The target is mitosis protein Dim1, a small spliceosomal protein with a thioredoxin-like fold. Its binding site spans two helical stretches and the neighboring strands and loops.

Target sequence: MSYFLPHLHSGWHVDQAILSEQERLVVIRFGRDHDEECIKQDEVLYRIAEKVVNMAVIYLVDIDEVPDFNKMYELYDRTTIMFFYRNKHMMIDLGTGNNNKINWPLEDKQEMIDIIETIFRGARKGKGLVISPKDYSTRHRY

Starting binder: MSKKEEIEKLIEKIVKKFEKLGIELIPKVDLPDPEELKNYKIVGVYAKIKLKDGSIKYAYTVEEAKKIVKEHGGKSAQPGVKLEPV

Structure prediction before any mutation:
Amino acid sequence: MSYFLPHLHSGWHVDQAILSEQERLVVIRFGRDHDEECIKQDEVLYRIAEKVVNMAVIYLVDIDEVPDFNKMYELYDRTTIMFFYRNKHMMIDLGTGNNNKINWPLEDKQEMIDIIETIFRGARKGKGLVISPKDYSTRHRY
Amino acid sequence: MSKKEEIEKLIEKIVKKFEKLGIELIPKVDLPDPEELKNYKIVGVYAKIKLKDGSIKYAYTVEEAKKIVKEHGGKSAQPGVKLEPV
Repeated sequence: MSYFLPHLHSGWHVDQAILSEQERLVVIRFGRDHDEECIKQDEVLYRIAEKVVNMAVIYLVDIDEVPDFNKMYELYDRTTIMFFYRNKHMMIDLGTGNNNKINWPLEDKQEMIDIIETIFRGARKGKGLVISPKDYSTRHRY
Repeated sequence: MSKKEEIEKLIEKIVKKFEKLGIELIPKVDLPDPEELKNYKIVGVYAKIKLKDGSIKYAYTVEEAKKIVKEHGGKSAQPGVKLEPV
């Protein structure tokens, strides 16, 4: 099994990856490879990548190497996952008040698979916003 | 005229039209190196429009961009170019 997820090394490569994929969800983790939160998130993404390969392609982007989107996508958190389908930024209601991204390390593999599947199926039906199968509004409570 | 210069001119036309929309303009994404760019053809020019809710919509024409801003409100736009391998 390959250890690495593919990286996109320029703003142009990021946009081309989003624009060129016609069948699968494009999943992008923005952050820094050596950040502890990104390491946690990337472990999950790496472990599920093959399991979701028919629904999604997963890319990593270093926000220092590719600063082109930092303002546009408001990439101010240590780790950010965004989802795109056929040039459409897919939103998901996670219960957090931010429907545009996952901006914390979601460490459960099955939860991430379920989110990807939910977004993929909604996107294929023409939806721009889906409801997360799990509510994350209490992730900070304990 | 080089392909990079051709792309830059196309983006300048879009930027001028987006200035008239009254939203913040974000610099275009970087282009590939000229050598890599030889392997691609220009398919179109687009703008990414950030809406009031933070979501992103792509517009491929000025008319489409006007409709998006009118219907959803627009905070900012980032121009780009769509390329395909030759």

All structures and binding effects here are predictions from modeled interfaces, not measurements. Each trial is compared with the reference, the best design so far. Substituted residues always belong to the binder, and the partners they touch belong to the target.

## Trial 1

Lys28 to Arg changes a loop residue that grazes Asp68. Gln78 to Arg changes a strand residue that hydrogen-bonds to the Asp68 backbone and packs against Phe69 and Met72. Predicted binding worsens. Arg28 finds no steady partner, while Arg78 keeps the hydrogen bond and adds a salt bridge to Asp68 but loses its packing. The charge pair may not repay that loss.

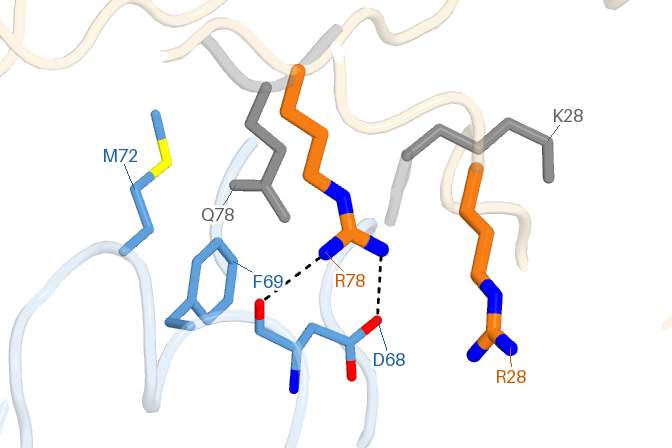
Gln78 to Arg and Lys28 to Arg near Asp68, Phe69 and Met72, with old side chains gray, new ones orange and target residues blue. In every panel, a dashed line is a polar contact in that particular model; only those that persist from model to model count as bonds in the text.

## Trial 2

Val29 to Leu enlarges a loop residue resting on Gly11, Trp12, Asp68 and Phe69. Ile56 to Tyr enlarges a strand residue against Met72, Tyr73 and His89. Modeling suggests that the binder loses affinity. No reliable bound arrangement emerges, so crowding is only a guess.

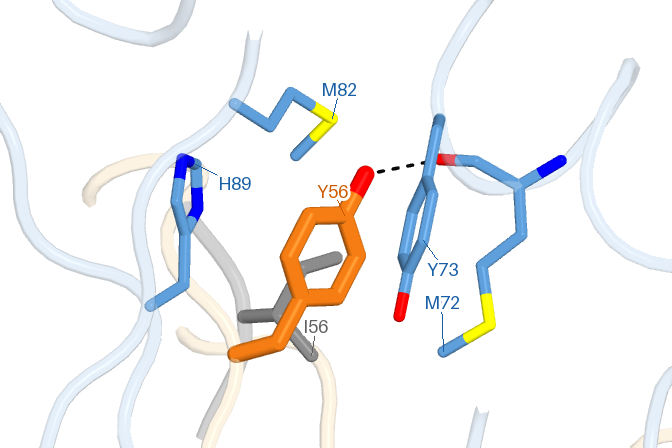
Ile56 to Tyr near target Met72, Tyr73 and His89.

## Trial 3

Ile49, which brushes Met72, goes to Lys. Leu83, which packs against Trp12 and hydrogen-bonds through its backbone to Gln16, goes to Val. With these strand changes, predicted affinity falls sharply. The model cannot place the binder confidently, leaving the cause open.

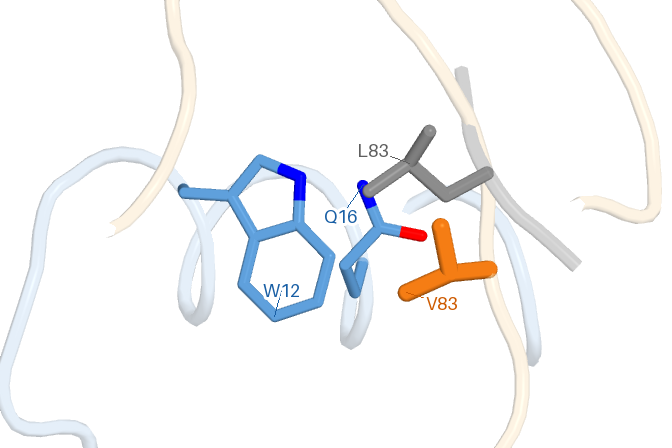
Leu83 to Val near target Trp12 and Gln16.

## Trial 4

Val29 to His alters the loop's contact with Gly11, Trp12, Asp68 and Phe69, and Leu31 to Trp enlarges a residue just reaching Trp12. Predicted binding holds, and the reference stays. His29 only skims Asp68, but Trp31 packs against Trp12, so loss and gain may cancel.

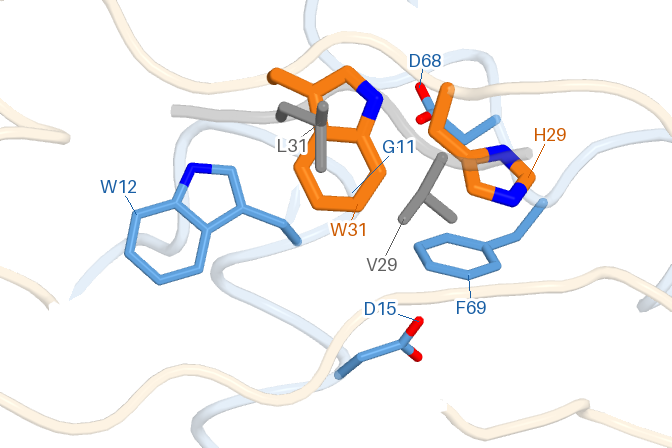
Val29 to His and Leu31 to Trp near target Gly11, Trp12, Asp68 and Phe69.

## Trial 5

Lys28, at the edge of Asp68, goes to Tyr. Lys50, a strand residue that packs against Met72, hydrogen-bonds to its backbone and forms a salt bridge with Glu74, goes to Glu. Modeling suggests a large loss of affinity. The binding geometry is uncertain, but a carboxylate at 50 would plausibly repel Glu74.

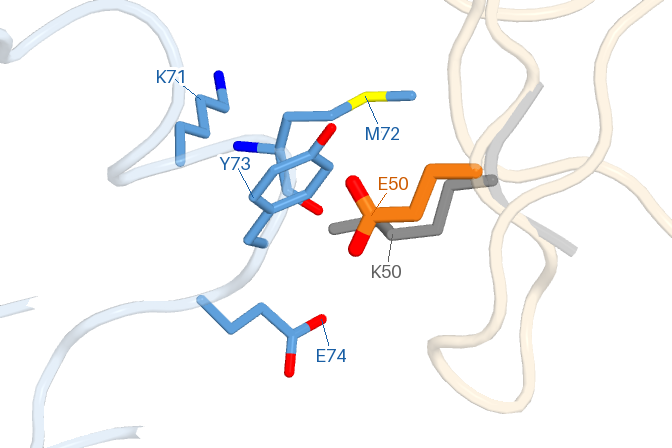
Lys50 to Glu, overlaid on the earlier design's pose, near target Met72 and Glu74.

## Trial 6

Tyr40 to Ser removes a ring that lies against Trp12, and Val81 to Lys charges a strand position with no steady partner. The binder's computed affinity falls steeply. No dependable complex results, though losing aromatic packing on Trp12 could contribute.

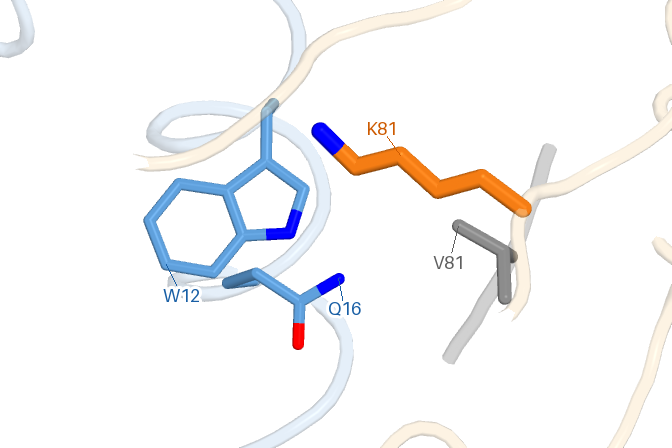
Val81 to Lys, overlaid on the earlier design's pose, near target Trp12 and Gln16.

## Trial 7

Tyr58 to Phe and Tyr60 to Phe each remove a hydroxyl. Tyr58, on a strand, packs against Leu19 and Asn87, while Tyr60, in a loop, hydrogen-bonds to Asn87. Predicted binding improves greatly, and this becomes the reference. Phe58 adds contacts with Asp15 and Ile18, and Phe60 trades its hydrogen bond for packing on Leu19. This largely nonpolar patch probably suits rings with no hydroxyl to strip of water, although neither substitution is isolated.

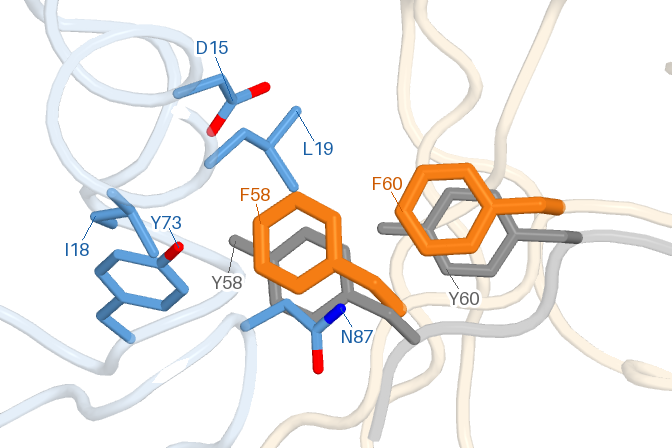
Tyr58 to Phe and Tyr60 to Phe near target Asp15, Ile18, Leu19 and Asn87.

## Trial 8

Tyr46 to Glu replaces a strand residue that hydrogen-bonds to Asp15 and packs against it and Leu19. Phe58 to Tyr restores a hydroxyl beside Asp15, Ile18, Leu19 and Asn87. Modeling suggests that much affinity is lost. The binder's placement is unreliable, but Glu46 would remove a ring and bring negative charge toward Asp15.

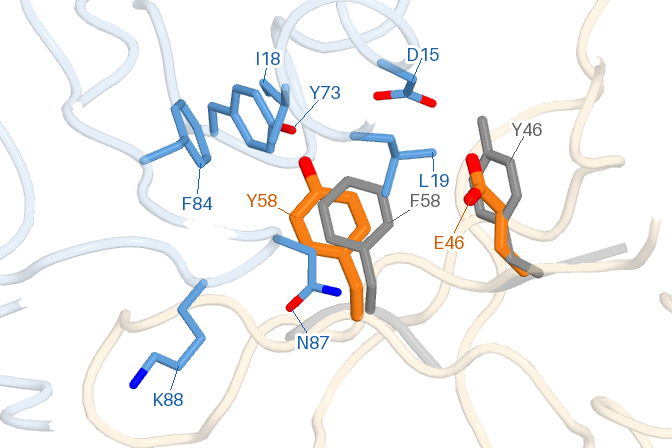
Phe58 to Tyr and Tyr46 to Glu, overlaid on the earlier design's pose, near target Asp15, Leu19 and Asn87.

## Trial 9

Asp30 to Val changes a loop residue whose backbone hydrogen-bonds to Trp12 and Asp68, and Pro32 to Trp changes one resting on Trp12. Predicted affinity falls substantially. Trp32 still meets Trp12, but Val30 loses both bonds, and binder Val29 leaves Gly11 and Phe69. A shifted loop apparently outweighs any relief from repulsion between Asp30 and Asp68.

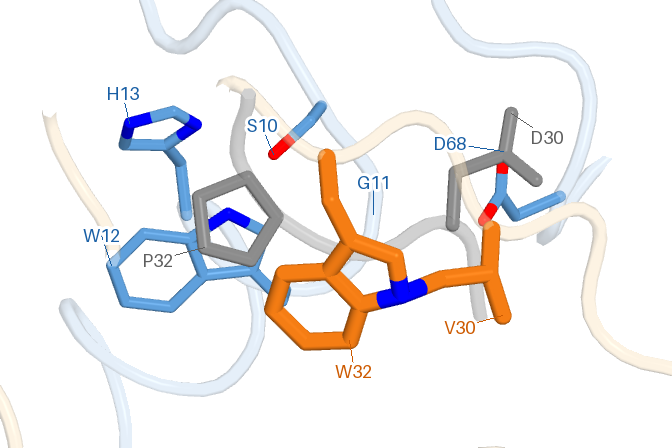
Asp30 to Val and Pro32 to Trp near target Gly11, Trp12 and Asp68.

## Trial 10

Glu36, a helix residue hydrogen-bonded to His13, goes to Phe, and Leu83, against Trp12, also goes to Phe. Predicted binding worsens. Phe36 reaches Trp12 but gives up the bond, while Phe83 leaves Trp12 for packing and a backbone hydrogen bond with Gln16. The new contacts may be poorer replacements.

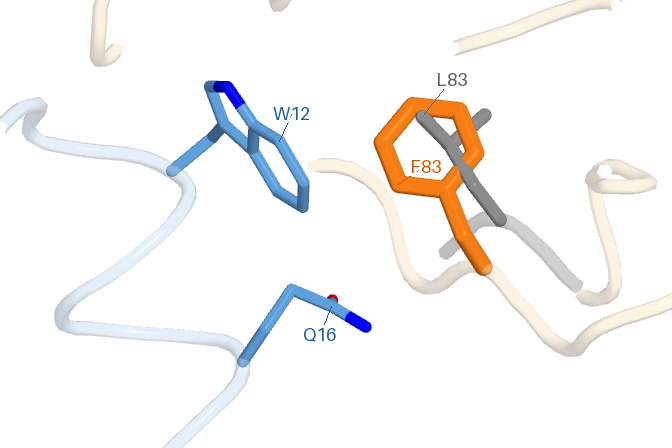
Leu83 to Phe near target Trp12 and Gln16.

## Trial 11

Glu24 to Asp shortens a loop residue salt-bridged to Lys71. Asp53 to Phe replaces another that touches Met91 and hydrogen-bonds through its backbone to Asn100. Modeling suggests a major loss of affinity. Phe53 keeps only the backbone bond, and Asp24 loses the bridge, probably for lack of reach.

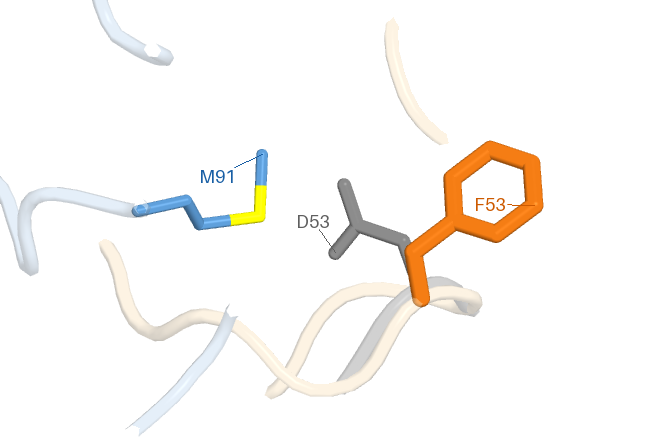
Asp53 to Phe near target Met91.

## Trial 12

Phe58 to Tyr adds a hydroxyl beside Asp15, Ile18, Leu19 and Asn87. Gln78 to Phe removes the amide bonded to the Asp68 backbone, next to Phe69 and Met72. Computed affinity falls sharply. Tyr58 gains hydrogen bonds to Asp15 and Asn87, but Phe78 retains only Met72, and binder Glu24 parts from Lys71. The added bonds seem unable to offset these losses.

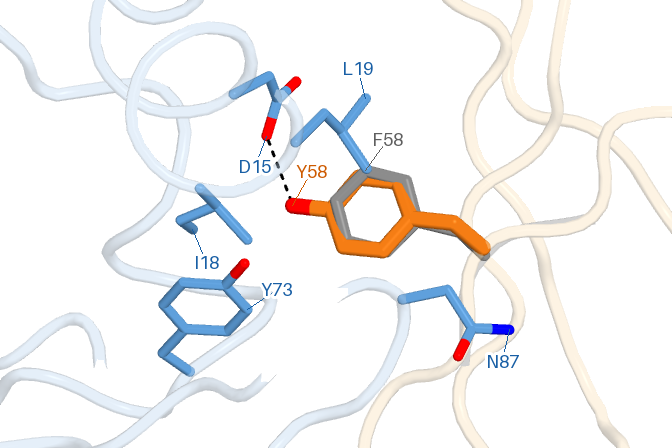
Phe58 to Tyr near target Asp15, Ile18, Leu19 and Asn87.

## Trial 13

Lys48 to Tyr replaces a strand residue that forms a salt bridge with Asp15, hydrogen-bonds to Tyr73 and lies against Met72. Gln78 to Met replaces the hydrogen-bond donor to Asp68. Predicted binding worsens greatly. Tyr48 hydrogen-bonds to Asp15, and both new residues pack against Phe69 and Met72. That probably cannot replace the lost salt bridge and bonds to Tyr73 and Asp68.

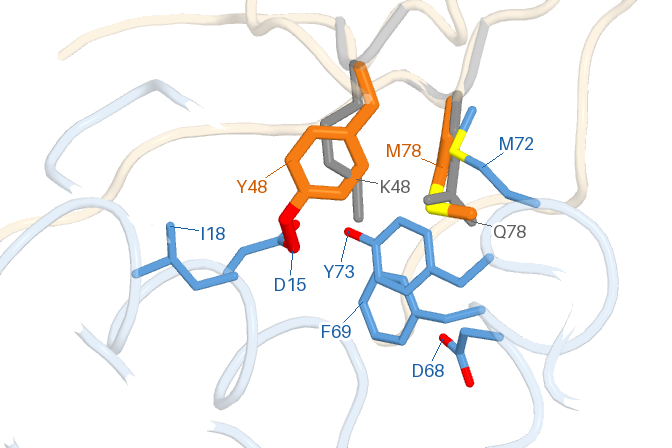
Lys48 to Tyr and Gln78 to Met near target Asp15, Asp68, Phe69, Met72 and Tyr73.

## Trial 14

Lys28, scarcely touching Asp68, goes to His, and Lys48, paired with Asp15 and Tyr73, goes to Asp. Modeling suggests that affinity is lost. His28 gains packing on Gly11 and Phe69 and hydrogen bonds to Asp15 and Asp68. Asp48 keeps the Tyr73 bond but sets a like charge beside Asp15, the likelier liability.

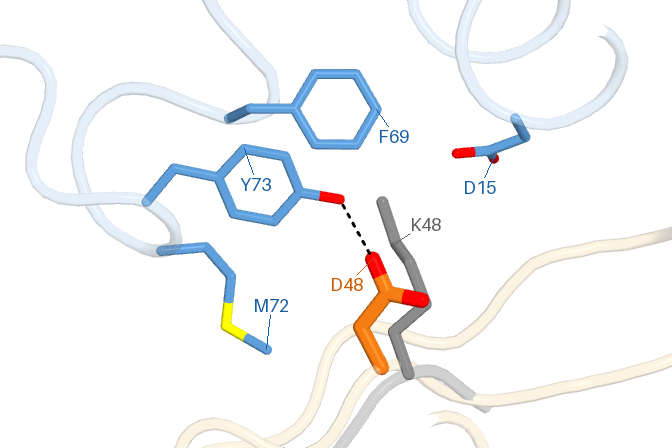
Lys48 to Asp near target Asp15, Met72 and Tyr73.

## Trial 15

Val29 to Phe puts a ring among Gly11, Trp12, Asp68 and Phe69, and Leu83 to Ile reshapes a contact with Trp12. Predicted affinity falls. Phe29 keeps its partners and adds Asp15, but binder Asp30 loses both backbone hydrogen bonds, and Ile83 moves from Trp12 to Gln16. The extra bulk may displace the loop.

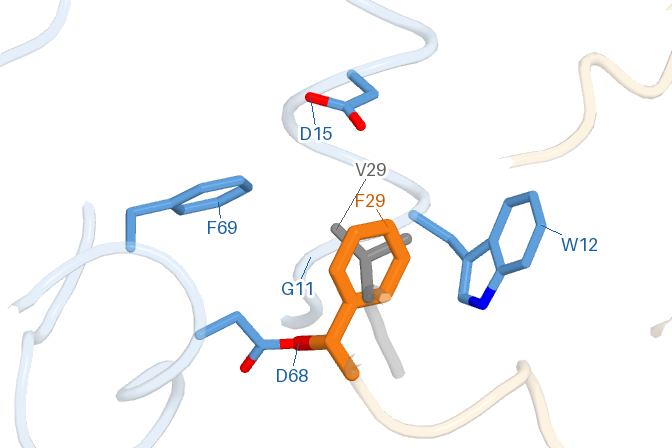
Val29 to Phe near target Gly11, Trp12, Asp15, Asp68 and Phe69.

## Trial 16

Tyr46 to Phe removes the hydroxyl bonded to Asp15 from a ring beside Leu19. Lys48 to Arg changes the residue contacting Asp15, Met72 and Tyr73. Predicted binding improves, giving a new reference. Phe46 keeps its packing. Arg48 preserves the salt bridge and hydrogen bond while packing against Phe69, Met72 and Tyr73, and binder Lys75 gains a salt bridge to Glu74. Arginine's flat, charged group plausibly suits an acid flanked by aromatics, though the credit cannot be divided.

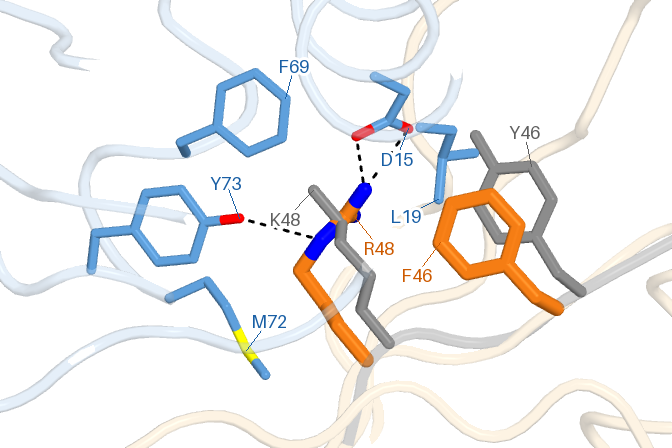
Lys48 to Arg and Tyr46 to Phe near target Asp15, Leu19, Phe69, Met72 and Tyr73.

## Trial 17

Glu6 to Arg and Val62 to Ser change helix residues without steady target contacts. Modeling suggests that the binder retains its affinity, and the reference stays. Neither new residue engages the target, which likely explains the indifference.

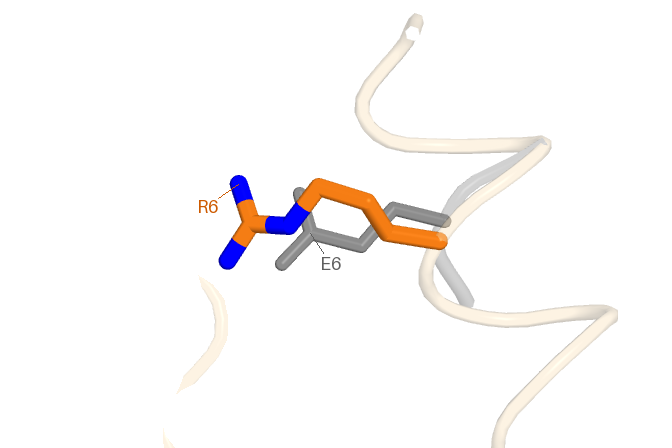
Glu6 to Arg, with no target residue close enough to draw.

## Trial 18

Val62 to Ser, away from the interface, accompanies Gln78 to Ile, at the contact with Met72 and the Asp68 backbone. Predicted affinity falls steeply. Ile78 keeps Met72 but loses the hydrogen bond, and binder Glu24 and Ile26 lose their contacts with Lys71 and Met72. Since Ser62 appears tolerated in trial 17, Ile78 is the probable cause.

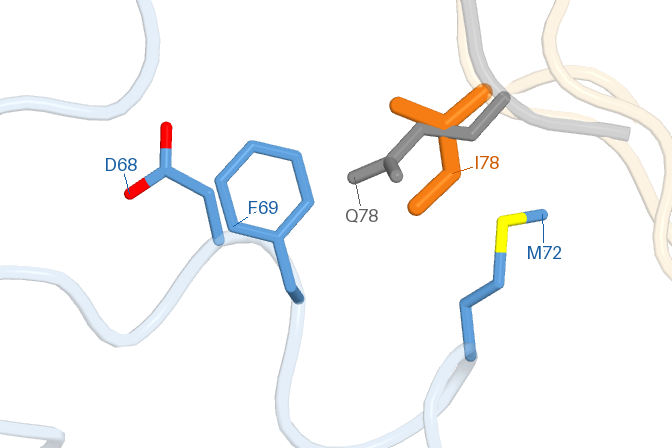
Gln78 to Ile near target Asp68, Phe69 and Met72.

## The resulting design

The best design comes from trial 16 and carries Tyr46 to Phe, Lys48 to Arg, Tyr58 to Phe and Tyr60 to Phe. It is predicted to bind far better than the starting binder, with a confidently modeled interface.

Final binder: MSKKEEIEKLIEKIVKKFEKLGIELIPKVDLPDPEELKNYKIVGVFARIKLKDGSIKFAFTVEEAKKIVKEHGGKSAQPGVKLEPV

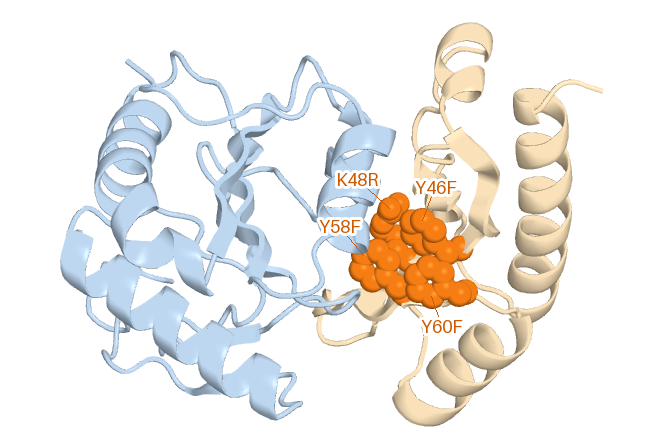
The final complex, with the target pale blue, the binder pale orange and side chains that differ from the start as orange spheres.

The predictions favor phenylalanine at binder positions 46, 58 and 60, covering target Leu19, Phe84 and Asn87. They favor positive charge at 48, preferably Arg, for target Asp15, and Lys50 for target Glu74. Binder Glu24 supplies the reach to target Lys71, and Gln78 both donates a hydrogen bond to the target's Asp68 backbone and packs against Met72.

Elsewhere they favor keeping the binder's existing fit: Val29 and Asp30 in the loop, Pro32, Tyr40 and Leu83 around target Trp12, and Ile56 against target Met72, Tyr73 and His89. Because substitutions come in pairs, most individual preferences remain inferences. The changes to avoid are acids facing target Asp15 or Glu74, nonpolar residues at binder position 78, and bulk that costs the loop its backbone hydrogen bonds.